Shaping a nanobody against a bacterial DUF4911 protein

The target was a bacterial DUF4911 domain-containing protein, and the sequence used may represent only one domain of it. Its site spanned several strands, the neighbouring loops and parts of the helices, offering hydrophobic, polar and charged groups to a nanobody binder.

Target sequence: MKPEAPGVPVEAGAPFTVESVGSDQLVRLHFFVPRAAVSTTRFILEGYDHLGVQTSEPGSSHVTWTVPAALRPDAEALLADLLTRLR

Starting nanobody: QVQLVESGGGLVQAGGSLRLSCAASGFTFPIEAMAWYRQAPGKEREWVAAIDVDSGTTRYADSVKGRFTISRDNAKNTVYLQMNSLKPEDTAVYYCNVLVLLGGLSADNYWGQGTQVTVSA

Backbone model:
Amino acid sequence: MKPEAPGVPVEAGAPFTVESVGSDQLVRLHFFVPRAAVSTTRFILEGYDHLGVQTSEPGSSHVTWTVPAALRPDAEALLADLLTRLR
Amino acid sequence: QVQLVESGGGLVQAGGSLRLSCAASGFTFPIEAMAWYRQAPGKEREWVAAIDVDSGTTRYADSVKGRFTISRDNAKNTVYLQMNSLKPEDTAVYYCNVLVLLGGLSADNYWGQGTQVTVSA
């Protein structure tokens, strides 16, 4: 039995969420990073040919990666690694 | 010492409204953003809405745009989710999340315990 504590995550897992779009042909991965790190996440994604596209509002910590559904496992692995390095 | 206290969940009929609150306290590092997520039985957790603390910029998932409004009370470090025109599909446990800056590019997330929202037909 796990102890209850304020601010404890509901379950252990990746700090991002996935949304199916485009009749399930695309997925959006939603995640949050410091505003200072947004250009770094874009640079890293662009280093992986044809993996996906990053969008974000100017000055926002909310980032979205839009990727083909077939590449979801690759995108999730990259993002999980990236977010771990930013901790 | 760190606390995220969610409230405002409950049972409501379709078309109804609810207002969720999440009060954040005890944080010694700056909060960069606050967000709401939800998870329905048998489904993956999904992002719902977020607000950037400095700019007040808001973002919404497509499924809730026009129906939900996120807002923040700067004086109390509290975030709200006003949920209007509720549908049975909105039934889920709603979680508050804060992104905390640790310095440089480093950050961490804190999650609340969740509050149940049930929308009956």
């Amino acid at each position: 039995m796990k102890p209850e504590a304020p601010g404890v995550p509901v379950e252990a897992g990746a700090p991002f969420t996935v949304e199916s779009v485009g009749s399930d042909q695309l997925v959006r991965l939603h995640f949050f990073v410091p505003r200072a790190a947004v250009s770094t996440t874009r640079f890293i994604l662009e280093g992986y040919d044809h993996l996906g596209v990053q969008t974000s509002e100017p000055g926002s910590s909310h980032v979205t990666w839009t990727v083909p559904a077939a590449l979801r496992p690759d995108a999730e692995a990259l993002l999980a690694d990236l977010l771990t390095r930013l901790r | 010492q760190v606390q995220l206290v969610e409230s405002g969940g409950g049972l409501v009929q379709a078309g109804g409204s609810l207002r969720l609150s999440c009060a954040a306290s005890g944080f010694t590092f700056p909060i960069e953003a606050m967000a709401w997520y939800r998870q329905a039985p048998g489904k993956e957790r999904e992002w719902v809405a977020a607000i950037d603390v400095d700019s007040g910029t808001t973002r919404y998932a497509d499924s809730v745009k026009g129906r939900f409004t996120i807002s923040r009370d700067n004086a109390k470090n509290t975030v709200y989710l006003q949920m209007n025109s509720l549908k049975p599909e909105d039934t889920a446990v709603y979680y508050c999340n804060v992104l905390v800056l640790l310095g440089g590019l480093s950050a961490d997330n804190y999650w609340g315990q969740g509050t149940q929202v049930t929308v009956s037909a």

All structures and outcomes described here came from computation, and none was measured. Residues were numbered sequentially along each chain, without an antibody numbering scheme. Each trial made substitutions in the parent, the best nanobody up to that point, and was judged against it.

The first trial put valine in place of Ala50 and glutamine in place of Arg59, both in CDR2, and the model indicated impaired binding. Valine lay against target Phe32, as alanine had. Glutamine kept the arginine's contacts with target Glu57 and His62 and added a hydrogen bond to Ser60. Removing a positive charge beside Glu57 may have outweighed that gain, although the substitutions were not tested separately. Both were discarded.

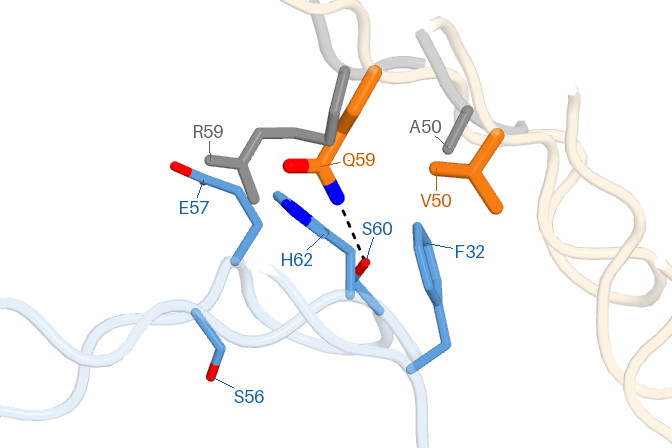
Valine in place of Ala50 and glutamine in place of Arg59, with old side chains gray, new ones orange, and target residues including Phe32, Glu57, Ser60 and His62 blue. Dashes in these pictures mark polar contacts in a single prediction; the description keeps to bonds found in a majority of the models.

Given glutamate in place of Asp54 in CDR2 and glutamine in place of Leu105 in CDR3, the nanobody was predicted to outperform its parent. Glutamate preserved the salt bridge to target Arg35. Glutamine still rested against target Ala36 and Ala37, but its amide also hydrogen-bonded to Thr40 and the Ala36 backbone, which a leucine side chain cannot do. These bonds plausibly helped, though a salt bridge also appeared between binder Arg45 and target Glu11. The pair was carried forward together.

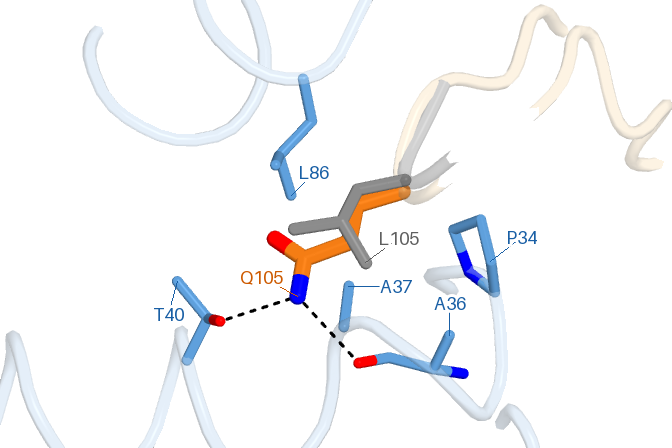
Glutamine in place of Leu105, with target Ala36, Ala37 and Thr40.

With aspartate in place of Ser55 in CDR2 and valine in place of Leu99 in CDR3, predicted binding weakened sharply. Ser55 had only grazed target Gly59, whereas Leu99 had fitted against target Phe32, Val33 and Pro34. The shorter valine may have failed to fill that hydrophobic patch, but the variant could not be placed reliably on the target, leaving the cause uncertain. The parent was kept.

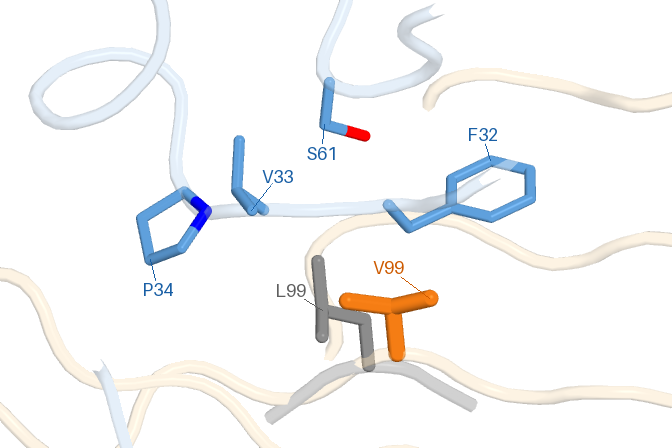
Valine in place of Leu99, with target Phe32, Val33 and Pro34.

For isoleucine in place of Thr57 in CDR2, the model returned improved binding. Threonine had made no lasting contact, while isoleucine reached the target loop at Gly59 and Ser60. The larger hydrocarbon side chain probably helped by covering more of that loop. The salt bridge from binder Arg45 to target Glu11 disappeared, suggesting that it was dispensable. Ile57 joined the parent.

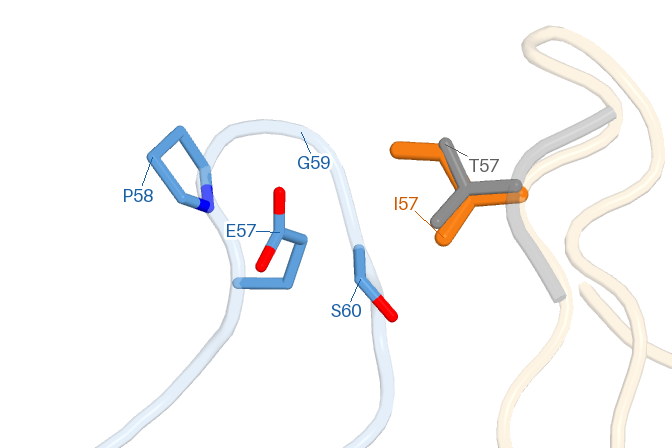
Isoleucine in place of Thr57, with the target loop from Glu57 to So60.

When CDR3 received aspartate in place of both Ala107 and Asn109, the parent remained by far the better predicted binder. Ala107 had sat against target Pro34 and shared a backbone hydrogen bond with Leu86, while Asn109 had touched target Pro15 and hydrogen-bonded to Arg87. The variant gave no dependable complex. One possible reason was that the new carboxylates, flanking binder Asp108, concentrated too much negative charge in a closely fitted segment.

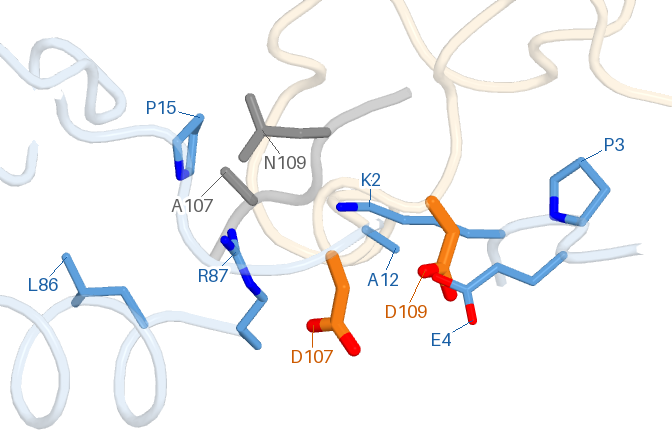
Aspartate in place of Ala107 and Asn109, overlaid on the parent's pose, with target Pro15, Leu86 and Arg87.

With tyrosine in place of Asp108 in CDR3, modelled binding weakened. Aspartate had formed salt bridges with target Lys2 and Arg87, whereas tyrosine merely brushed target Pro9 and Val10. A loosely held aromatic ring was apparently a poor exchange for complementary charge, and Asp108 stayed.

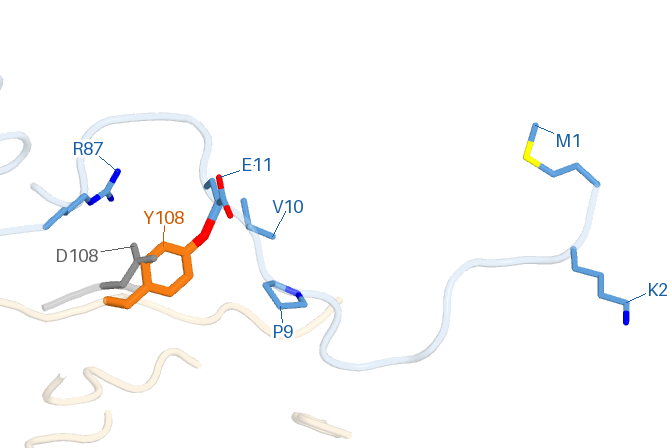
Tyrosine in place of Asp108, with target Lys2, Pro9, Val10 and Arg87.

The prediction for valine in place of Ser55 was essentially unaltered binding. Serine had skimmed target Gly59, and valine made similarly faint contact with Gly59 and Arg35. Elsewhere, binder Ala35 gained contact with target Phe32, while binder Glu54 lost its packing against target Arg35. A hydrophobic group seemed to have little to cover at this edge, and the parent was retained.

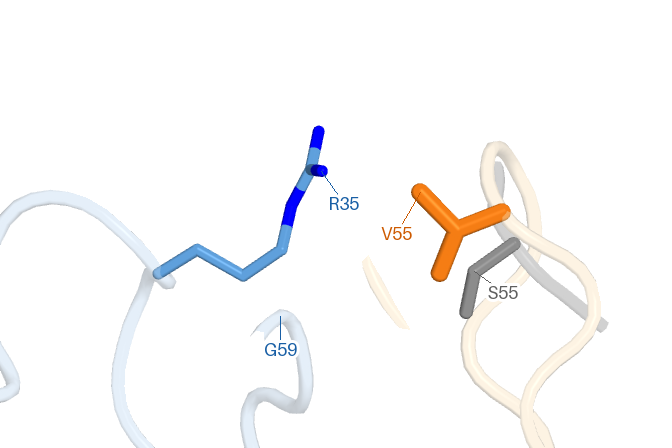
Valine in place of Ser55, with target Arg35 and Gly59.

Carrying asparagine in place of Ser55 and serine in place of Gly103 in CDR3, the next variant was expected to bind better than its parent. Asparagine turned the faint contact with target Gly59 into a hydrogen bond to its backbone. Position 103 had no consistent contact before or after, but nearby binder Ser106 gained hydrogen bonds to the backbone of target Leu86 and Arg87. The amide's reach, a subtle adjustment of CDR3, or both could have been responsible. Both substitutions entered the parent.

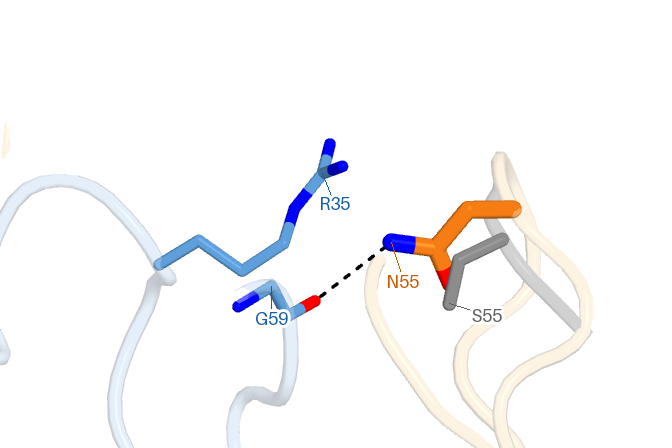
Asparagine in place of Ser55, with target Arg35 and Gly59.

With leucine in place of Asn109, computed binding fell steeply. Asparagine lay only lightly against target Pro15 in this parent; leucine made fuller contact there, and binder Arg45 gained contact with target Thr17. These added contacts did not explain the loss. Asparagine may have supported the shape of CDR3, which would also fit the earlier result involving aspartate here. It was retained.

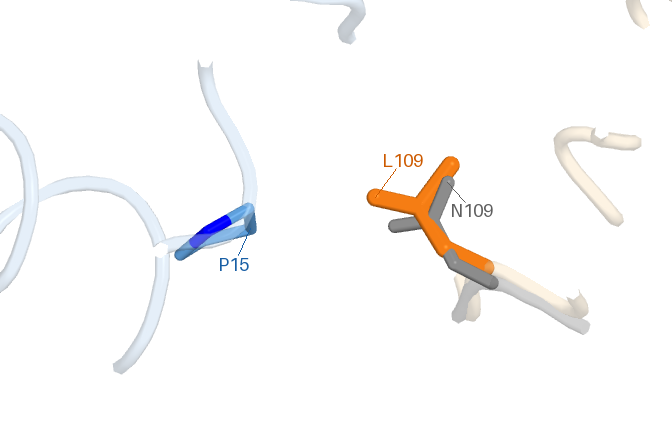
Leucine in place of Asn109, with target Pro15.

For serine in place of both Ala33 in CDR1 and Gly104 in CDR3, the model reported much the same binding. Ser33 hydrogen-bonded to target Ser61, which alanine had scarcely reached, while position 104 stayed in marginal contact around target Pro34 and Ala36. However, binder Gln105 lost its packing against Ala36, and binder Ser106 lost its bonds to target Leu86 and Arg87. Gains and losses may have cancelled, and neither substitution was kept.

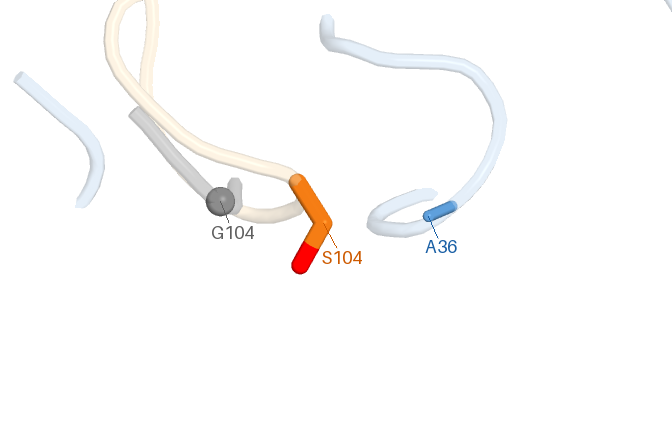
Serine in place of Gly104, with target Ala36.

When glycine was put in place of Arg59, the parent stayed ahead in predicted binding. Arginine had lain along target Glu57 and His62, forming a salt bridge with the former and a hydrogen bond with the latter. Glycine maintained none of this. Together with the earlier glutamine variant, the result suggested that this position benefited from both length and positive charge.

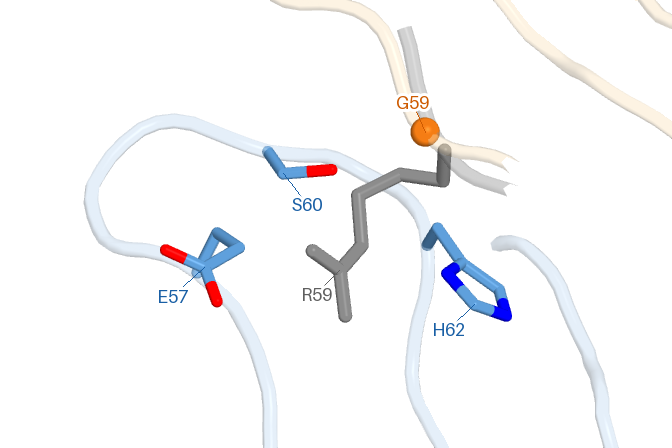
Glycine in place of Arg59, with target Glu57, Ser60 and His62.

With leucine in place of Glu32 in CDR1 and glutamine in place of Asp52 in CDR2, predicted binding weakened greatly. Glu32 had engaged both the charge and the backbone of target Arg35, and Asp52 had hydrogen-bonded to target Ser60 and Ser61. No trustworthy arrangement emerged for the variant. Losing either carboxylate could have removed a polar anchor, and the parent kept both.

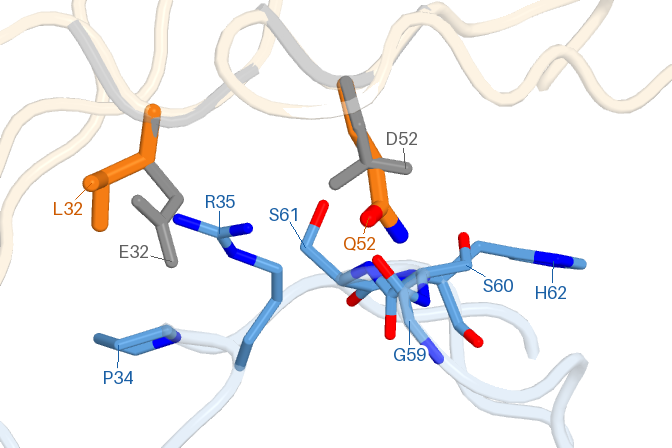
Leucine in place of Glu32 and glutamine in place of Asp52, overlaid on the parent's pose, with target Pro34, Arg35, Ser60 and Ser61.

Modelling of proline in place of Gln105 gave severely impaired binding. Glutamine's hydrogen bonds to target Ala36 and Thr40 gave way to glancing contacts with Pro34, Ala37 and Leu86, and binder Ser106 lost its bond to target Arg87. Proline has no polar side chain to offer, and its ring may also have constrained the loop unfavorably. Gln105 remained.

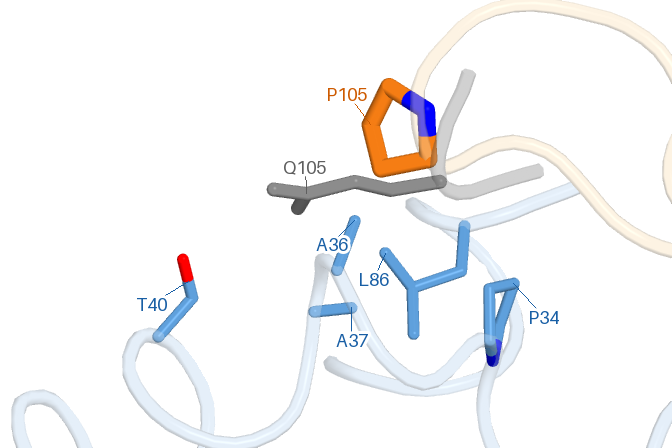
Proline in place of Gln105, with target Pro34, Ala36, Ala37, Thr40 and Leu86.

Against a variant with phenylalanine in place of Leu99 and arginine in place of Tyr110, both in CDR3, the parent was predicted to bind far better and was kept. Phenylalanine extended beyond leucine's partners, target Phe32 and Val33, to Pro34 and Ser61. Arginine lost tyrosine's faint contact with the target's N-terminal segment. The nanobody shifted, separating binder Trp47 from target Phe32 and breaking the salt bridge from binder Arg59 to target Glu57. The bulky ring may have displaced it, though the arginine could have contributed.

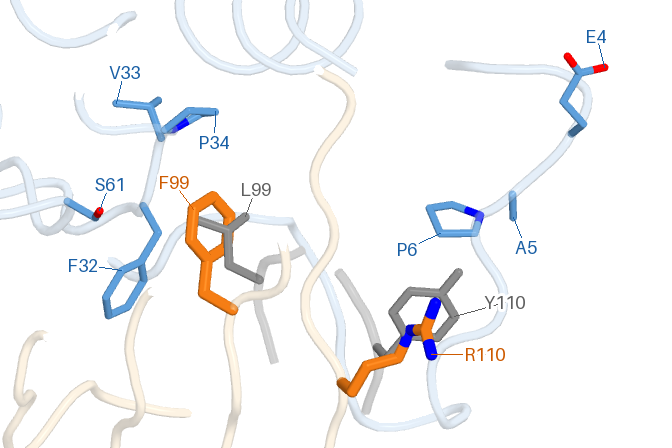
Phenylalanine in place of Leu99 and arginine in place of Tyr110, with target Glu4, Ala5, Phe32, Val33, Pro34 and Ser61.

With isoleucine in place of Leu99, modelled binding dropped sharply. Isoleucine touched target Phe32 but no longer Val33. The nanobody again shifted, and its Trp47 lost both contact with Phe32 and a backbone hydrogen bond to target Thr17. Because leucine and isoleucine are isomers, shape was the likely cause: branching next to the backbone seemed to fit poorly, as it may have with valine. Leu99 stayed.

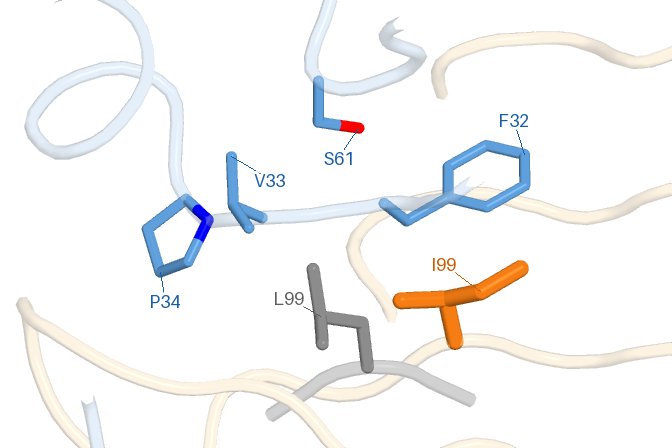
Isoleucine in place of Leu99, with target Phe32, Val33 and Pro34.

For tryptophan in place of Phe29 in CDR1 and glutamate in place of Asp52, the model indicated greatly impaired binding. Neither aromatic residue made sustained contact, and glutamate reproduced aspartate's bonds to target Ser60 and Ser61, so the contacts offered no explanation. Strain from the longer acid or a disturbance of CDR1 was possible. Neither substitution was adopted.

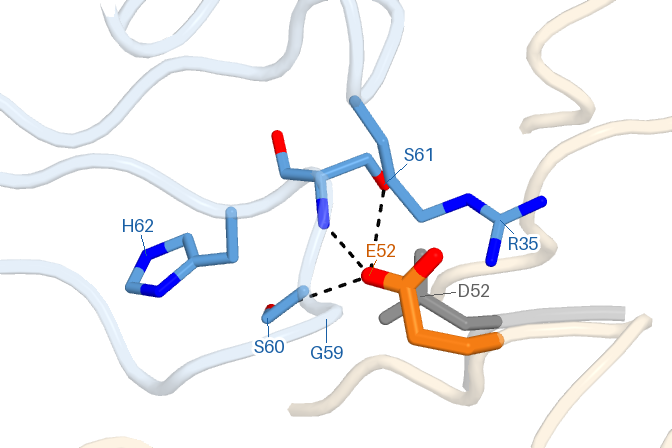
Glutamate in place of Asp52, with target Arg35, Ser60 and Ser61.

The best design overall was therefore that of the eighth trial, carrying Glu54, Asn55, Ile57, Ser103 and Gln105. It was predicted to bind far better than the starting nanobody, and its interface was modelled with confidence.

Final nanobody: QVQLVESGGGLVQAGGSLRLSCAASGFTFPIEAMAWYRQAPGKEREWVAAIDVENGITRYADSVKGRFTISRDNAKNTVYLQMNSLKPEDTAVYYCNVLVLLSGQSADNYWGQGTQVTVSA

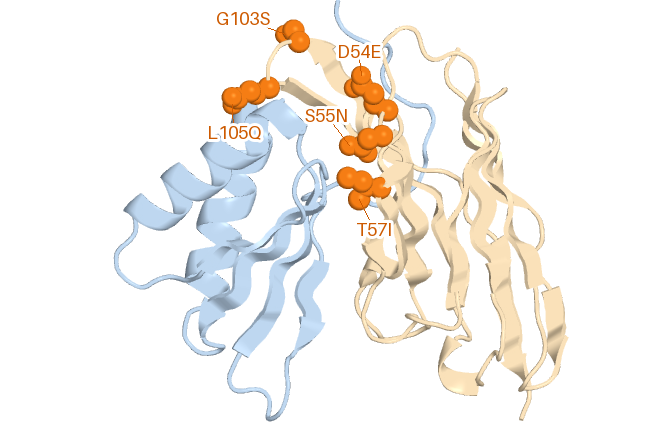
The final complex, with the target pale blue, the nanobody pale orange, and side chains that differ from the start as orange spheres.

Taken together, the predictions favored a closely fitted hydrophobic centre, with binder Trp47, Ala50, Leu99, Leu101 and Ala107 covering target Phe32 to Pro34. Around it they favored complementary charges: binder Glu32 and Glu54 for target Arg35, binder Arg59 for target Glu57, and binder Asp108 for target Arg87. Framework Glu44 and Asp62 paired with target Arg72 and Arg28, respectively, but were never varied. The target loop from Gly59 to Ser61 was best matched by hydrogen bonds from binder Asp52 and Asn55 beside a hydrophobic Ile57. In CDR3, the amide of Gln105 suited the target helix at Ala36 and Thr40, and Ser106 bonded to the target's C-terminal backbone.

The predictions disfavored changing the shape of binder Leu99, removing the charged side chains at 59 or 108, and placing proline at 105 or leucine at 109. Paired substitutions also argued, less directly, for leaving binder Glu32, Asp52 and Ala107 alone. Added contact was no guarantee of improvement, and the favored designs gained interactions at the rim while preserving the fit at the centre.